Side-chain swaps in a minibinder for acyl carrier protein

The target is acyl carrier protein from Pseudomonas.

Target sequence: MDKADISSRIKEIIANKVGVPEGDVSEKSRFIDDLGADSLDLVELMMAVEDEFETVITDDEAESIKTVGQAIDLIFTKAR

Starting minibinder: SMSPLEILEEILEAIVEELKEKVTELKAIVRALERIAREKPGSEEAEEARFAASILESIIFYLFDQRRETFRRLLAVKEALQ

This is the structural model for those sequences.
Amino acid sequence: MDKADISSRIKEIIANKVGVPEGDVSEKSRFIDDLGADSLDLVELMMAVEDEFETVITDDEAESIKTVGQAIDLIFTKAR
Amino acid sequence: SMSPLEILEEILEAIVEELKEKVTELKAIVRALERIAREKPGSEEAEEARFAASILESIIFYLFDQRRETFRRLLAVKEALQ
Repeated sequence: MDKADISSRIKEIIANKVGVPEGDVSEKSRFIDDLGADSLDLVELMMAVEDEFETVITDDEAESIKTVGQAIDLIFTKAR
Repeated sequence: SMSPLEILEEILEAIVEELKEKVTELKAIVRALERIAREKPGSEEAEEARFAASILESIIFYLFDQRRETFRRLLAVKEALQ
């Protein structure tokens, strides 16, 4: 699974769960500050991402993720 | 004629899905409570709504943690069955 495919799929999930057009989601977008997600939105986002990529995101990993690009990088690392 | 691991896989899949559904349901209730709190700021009803939302949020995070643990075990079972 290449990074471009992961990026596309993650952006689609984020757009769906946060309720924004996919074109408004960039790798530099911050989940809280830019997209307006709160902790409950992040819980649902994490569940959707974990389901899509069949992986588990640990508490330490989740704490380090502030932007969409960081989430993409984490999933790409787990898919290798 | 399912093996024990195939039975476990099916059960864990059901539990993971049920936990996700409950988290989603409780989040919708928290959103409704947050709306009540915003509509009557400073009222007793708003204070009760914030308190109830706080309790439900704690339950949501607990269920989410249990779902992640169950999902980890499901992935391990799936790997063992390959």

Every structure and binding outcome here comes from a computed prediction, and none from a measurement.

The first mutant carries P41A in the binder, and the swap is predicted to be tolerated, with essentially no change. Position 41 lies in a loop, where neither proline nor alanine keeps in contact with the target, which probably explains the indifference. The starting design remains the parent sequence, the best design so far and the one on which new swaps are made.

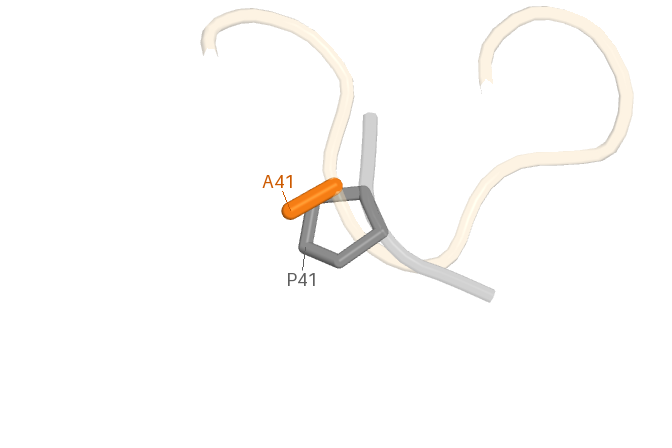
P41A, with no target residue near enough to draw; close-ups show the old side chain in gray, the new one in orange and target residues in blue. Each close-up shows one of several predicted models, with close polar atoms joined by dashes; a bond that most other predictions lack is treated as absent in the text.

Next come R68Q and T70S, both in the binder's second helix, and predicted affinity increases. R68 rests against the target's E50, forms a salt bridge with D59 and hydrogen bonds to the backbone of I57. Q68 trades these for a hydrogen bond to E50, and the binder's neighboring R67 gains a salt bridge to that same glutamate. Position 70 has no lasting target contact either way, so the glutamine is the likelier cause, although the pair cannot settle this. Both swaps enter the parent sequence.

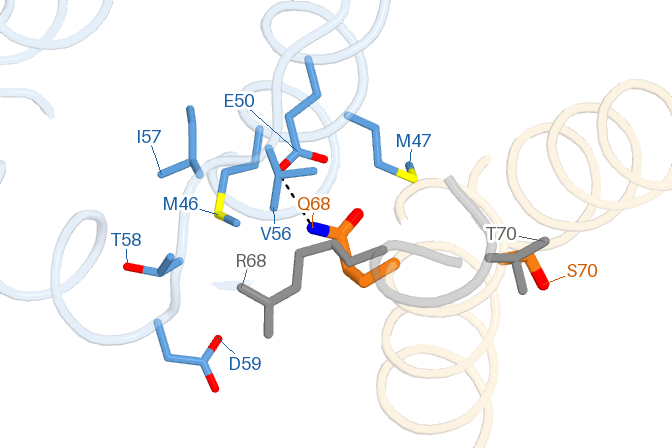
R68Q and T70S, with target residues including E50, V56, I57 and D59.

R31S, in the first helix, is predicted to destabilize the complex. The arginine forms salt bridges with the target's D38 and D41 and leans on L40, while serine holds on to none of them. A short, neutral side chain seems a poor match for this acidic patch, and the parent sequence keeps R31.

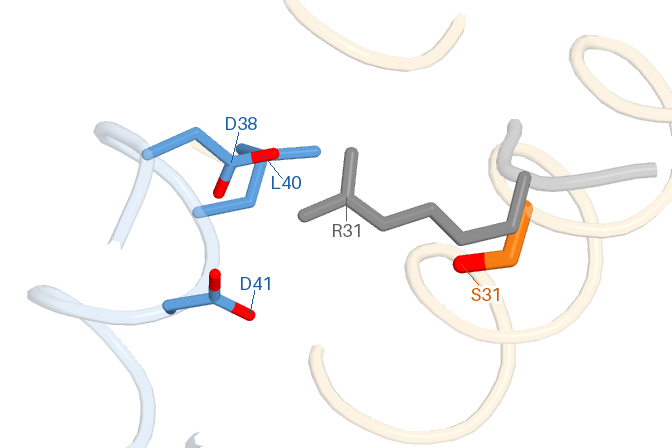
R31S beside the target's D38, L40 and D41.

With F71L in the second helix, the mutant comes out ahead in the prediction. Leucine sits against the target's E50 and V56, just as phenylalanine does, so the visible changes are in its neighbors. The binder's Q68 now nestles against E50 and V56 and hydrogen bonds to the backbone of I57, while R67 gives up its salt bridge to E50. The smaller hydrophobic side chain may leave the glutamine room to settle. F71L is carried forward, joining R68Q and T70S.

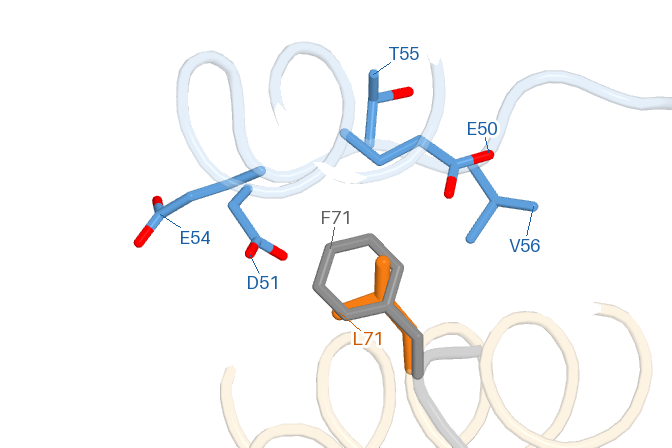
F71L among the target's E50, D51, E54, T55 and V56.

The R31F mutant is predicted to bind more weakly than this new parent sequence. Where arginine pairs its charge with the target's D38 and D41, phenylalanine only grazes them. A nearby like-charge pairing, between the binder's E34 and the target's D38, also goes away, apparently without making up the loss. Since both a small and a bulky neutral residue fall short here, the missing ingredient is probably positive charge.

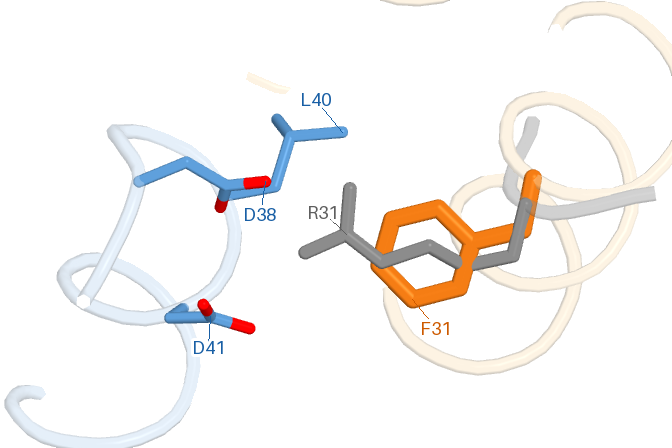
R31F with the target's D38, L40 and D41.

Combining K20I in the first helix with Q68R in the second, predicted affinity decreases sharply. K20 lies along the target's M47 and forms a salt bridge with D51, whereas isoleucine merely brushes M47. The restored R68 pairs with the target's E50 and D59, touches T58 and keeps the backbone bond to I57, but it leaves V56. The whole binder also shifts, with K27 no longer packed against the target's E44 and F61 off S39. The lost lysine charge is a plausible cause, but either swap could contribute, and neither is kept.

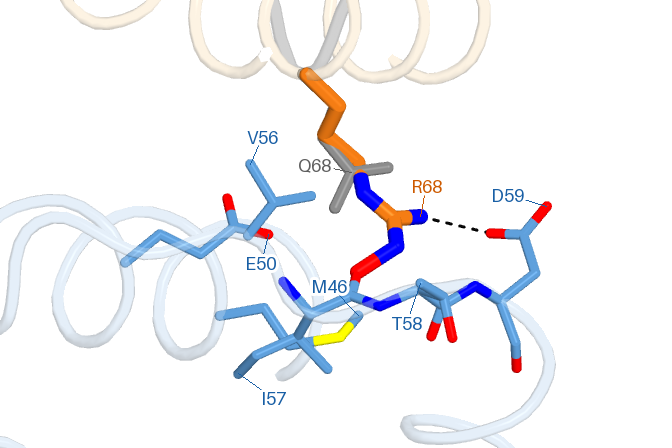
The Q68R swap, with target residues including E50, I57, T58 and D59.

F61D, in the second helix, is predicted to be highly damaging. The phenylalanine ring covers the target's S39, L40 and V43, and aspartate makes no stable contact in its place. Packing loosens elsewhere too, between the binder's E57 and L40 and between its Q68 and the target's E50 and V56. A largely hydrophobic patch presumably loses its cover, and an added negative charge is unlikely to help against such an acidic partner.

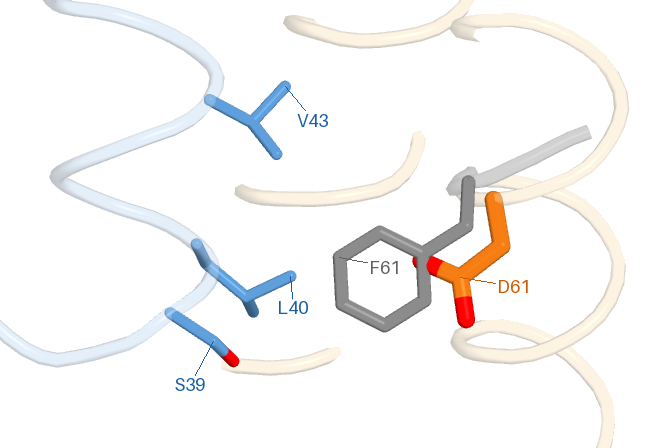
F61D facing the target's S39, L40 and V43.

Further along that helix, R67E comes out far behind in the prediction. In the parent sequence, R67 stretches over the target's M47 and makes a salt bridge with D51. The mutant cannot be placed reliably on the target, so there are no new contacts to read. Repulsion is a reasonable guess, since the swap would put a carboxylate near the target's E50 and D51.

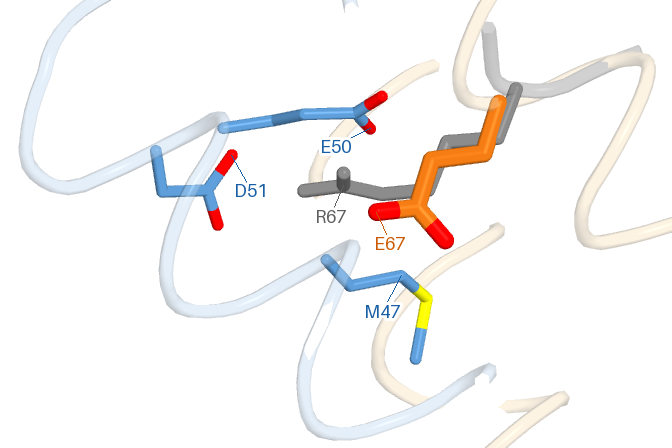
R67E laid onto the parent sequence's pose, with the target's M47, E50 and D51.

R67K is also predicted to destabilize the complex severely, and again no trustworthy bound arrangement emerges. Lysine keeps the positive charge, so charge alone cannot account for both results at this position. Arginine reaches farther and ends in a flat guanidinium group that can donate hydrogen bonds in several directions. That geometry may be what lets it engage the target's M47 and D51 together. R67 stays.

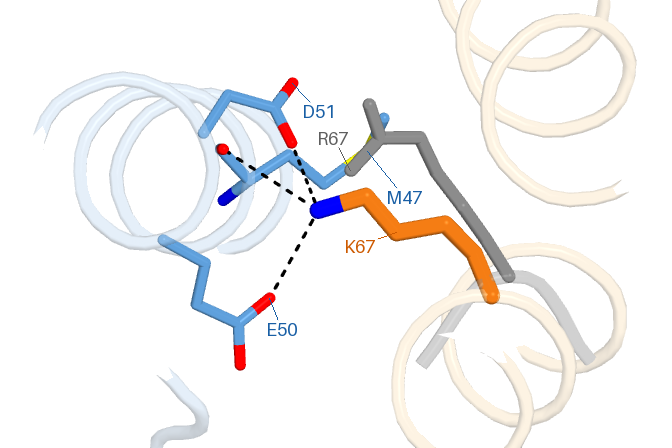
R67K near the target's M47, E50 and D51.

The mutant with R31H and Q68R is predicted to bind more weakly. Histidine manages a hydrogen bond to the target's D38 in place of arginine's salt bridges to D38 and D41. R68 pairs with the target's D59 and keeps V56 and the I57 backbone, but drops glutamine's contacts with E50. In addition, the binder's E17 and D65 end up near like charges on the target, D51 and D59 respectively. Histidine is mostly neutral, so the result fits a need for charge at position 31, though the effects of the two swaps cannot be separated.

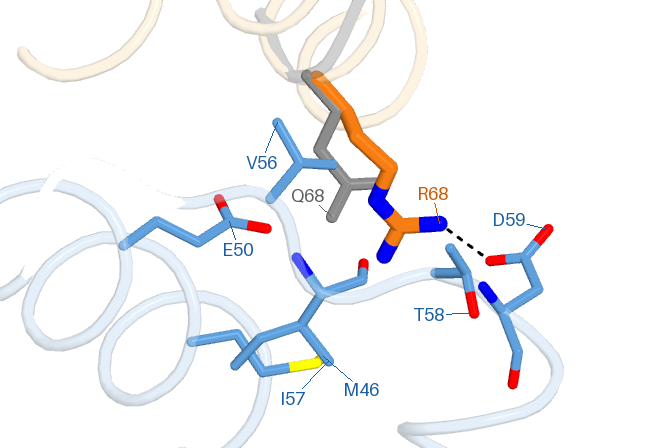
Q68R from this pair, with target residues including E50, V56, I57 and D59.

When F61T and L71R are made together in the second helix, predicted affinity decreases. Threonine loses the ring's hold on the target's S39, L40 and V43. R71 leaves V56 but finds salt bridges with the target's E50 and D51 and hydrogen bonds to the backbone of E50 and T55. Meanwhile, the binder's Q68 loses its packing and its bond to the I57 backbone. The new polar contacts apparently do not repay what is lost, and whether L71R would help alone remains open.

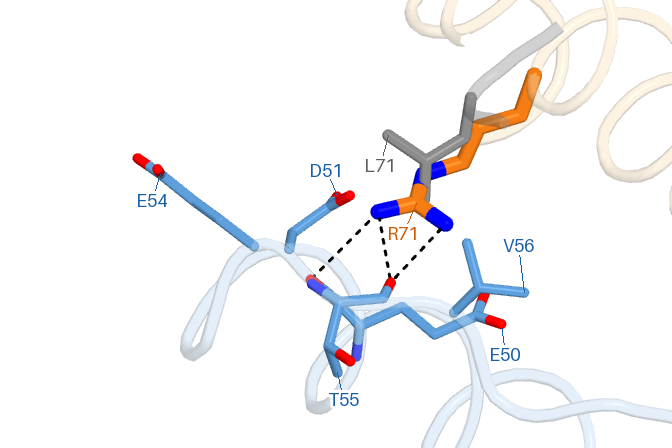
The L71R swap, with the target's E50, D51, E54, T55 and V56.

V23F, in the first helix, leaves the mutant far behind in the prediction. Valine touches only the target's M47, while phenylalanine also reaches L40 and V43. But the binder moves, its T24 loses a hydrogen bond to the target's E44, and its F61 comes off V43. The ring is probably too large for the space, gaining its own contacts at the expense of the surrounding fit.

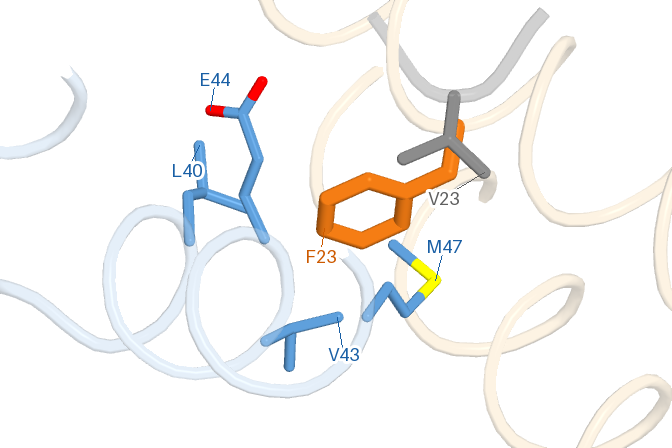
V23F against the target's L40, V43, E44 and M47.

Pairing V30I in the first helix with Y62F in the second is predicted to be very damaging. Position 30 meets the target's L40 with either side chain, and position 62 has no persistent target contact before or after. The binder's E57 slips off L40 and its Q68 stops packing against E50, but these modest changes do not explain so large a drop. Neither swap is carried forward.

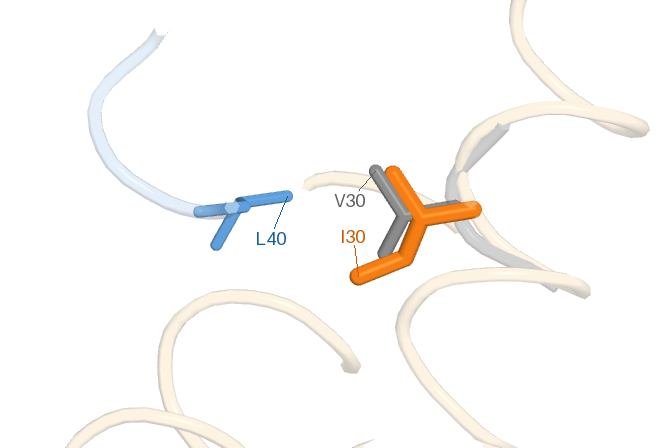
The V30I swap next to the target's L40.

With I60Q and Q68E, both in the second helix, predicted affinity decreases steeply, and the mutant has no dependable placement on the target. I60 normally lies against the target's L40, a hydrophobic partner that should suit polar glutamine less well. Q68E would replace a hydrogen bond donor to the target's E50 and I57 backbone with a negative charge. Either change could be responsible.

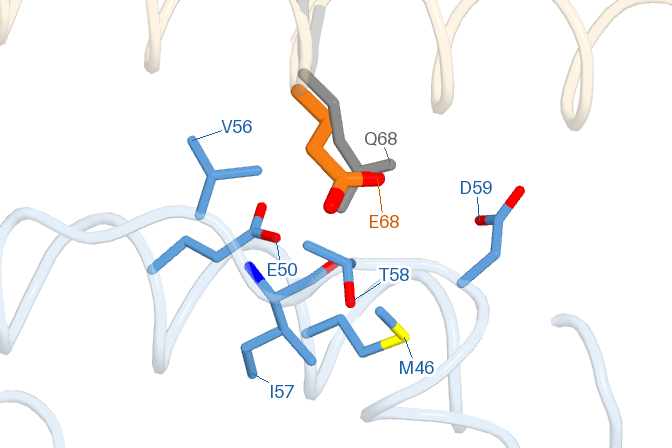
Q68E laid onto the parent sequence's pose, with target residues including E50, V56, I57 and D59.

The combination of K27A and Q68Y is predicted to bind much more weakly. In the first helix, alanine still touches the target's L40 and E44 but cannot make lysine's salt bridges to D41 and E44. Tyrosine retains a hydrogen bond to the target's E50 and contact with V56, while losing the I57 backbone. The binder's R31 picks up a salt bridge to E44, but its T24 loses that residue and its R67 comes off M47. Removing a charge from between acidic residues is likely costly, though the bulky tyrosine may share the blame.

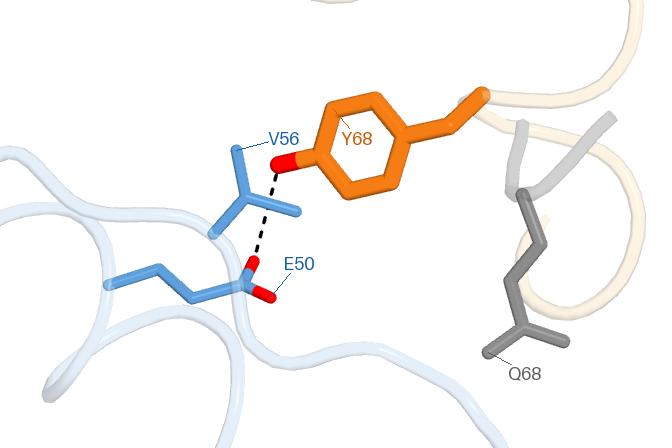
Q68Y with the target's E50 and V56, the old binder laid onto the new pose.

At the same positions, K27R with Q68I is predicted to destabilize the complex greatly. The model offers no reliable bound structure, so any explanation is tentative. Isoleucine's side chain cannot make glutamine's hydrogen bonds to the target's E50 and I57, and arginine, despite its charge, may not fit where lysine lies among L40, D41 and E44. The parent sequence is unchanged.

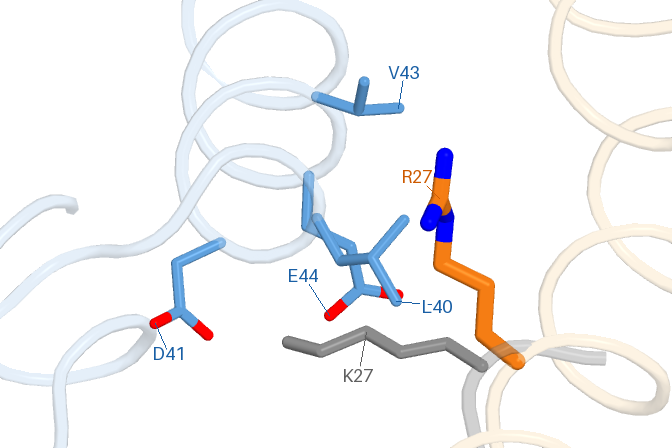
K27R laid onto the parent sequence's pose, with the target's L40, D41, V43 and E44.

L75A, toward the end of the second helix, comes out far behind in the prediction. Leucine rests on E54 and T55 in a target loop, and alanine makes no consistent contact there. The binder's Q68 also loses its packing on E50 and V56 and its bond to the I57 backbone. This suggests that L75 anchors the edge of the interface and helps hold nearby side chains in place.

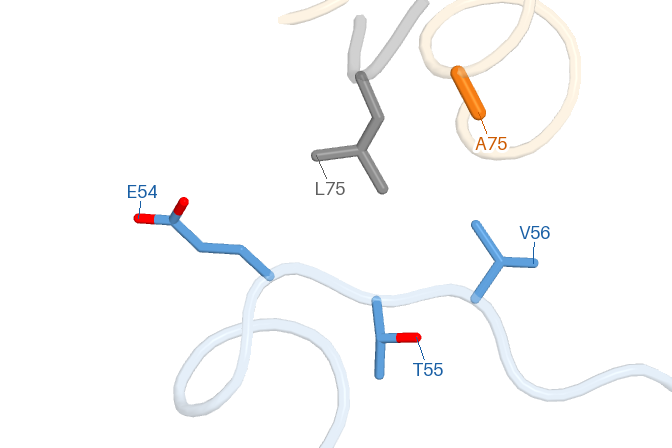
L75A beside the target's E54, T55 and V56.

The best design overall is the parent sequence carrying R68Q, T70S and F71L. It is predicted to bind far more tightly than the starting design, and its interface is modelled with confidence.

Final sequence: SMSPLEILEEILEAIVEELKEKVTELKAIVRALERIAREKPGSEEAEEARFAASILESIIFYLFDQRQESLRRLLAVKEALQ

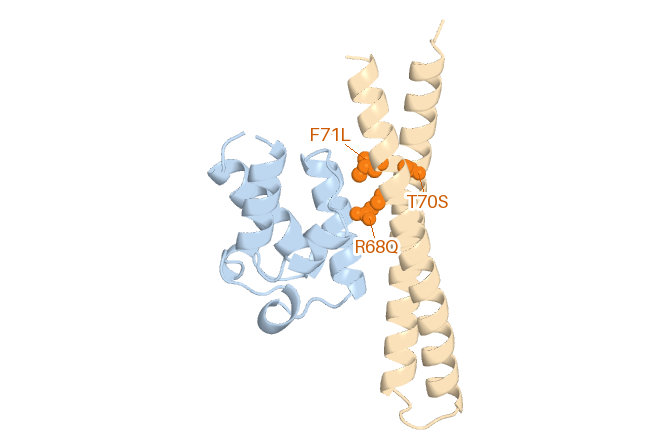
The whole final complex, with the target in pale blue, the binder in pale orange and the side chains changed by R68Q, T70S and F71L as orange spheres.

For this target, the predictions favor a binder that covers the hydrophobic strip of L40, V43, M46 and M47 with closely fitted nonpolar side chains. In this design they are V23, V30, I60, F61 and F64. Position 61 does better with its aromatic ring than with a small polar residue, while position 23 does better with compact valine than with a ring. The case for V30 and I60 rests on paired swaps, and that for F64 on its contacts alone.

Around the strip, the predictions favor positive charges that reach the target's acids: the binder's K20 and R67 to D51, K27 to D41 and E44, and R31 to D38 and D41. The evidence is clearest for the arginines, and at position 67 even lysine is no substitute. Near the target's E50 and its loop from E54 to I57, the preferred arrangement is a hydrogen-bonding glutamine at binder position 68, supported by leucines at 71 and 75.

The changes to avoid, by these predictions, are removing those positive charges, adding acidic side chains to the binding face, crowding position 23 and trimming F61 or L75. A swap is best judged by what happens across the whole interface, since a side chain can gain contacts while its neighbors lose theirs.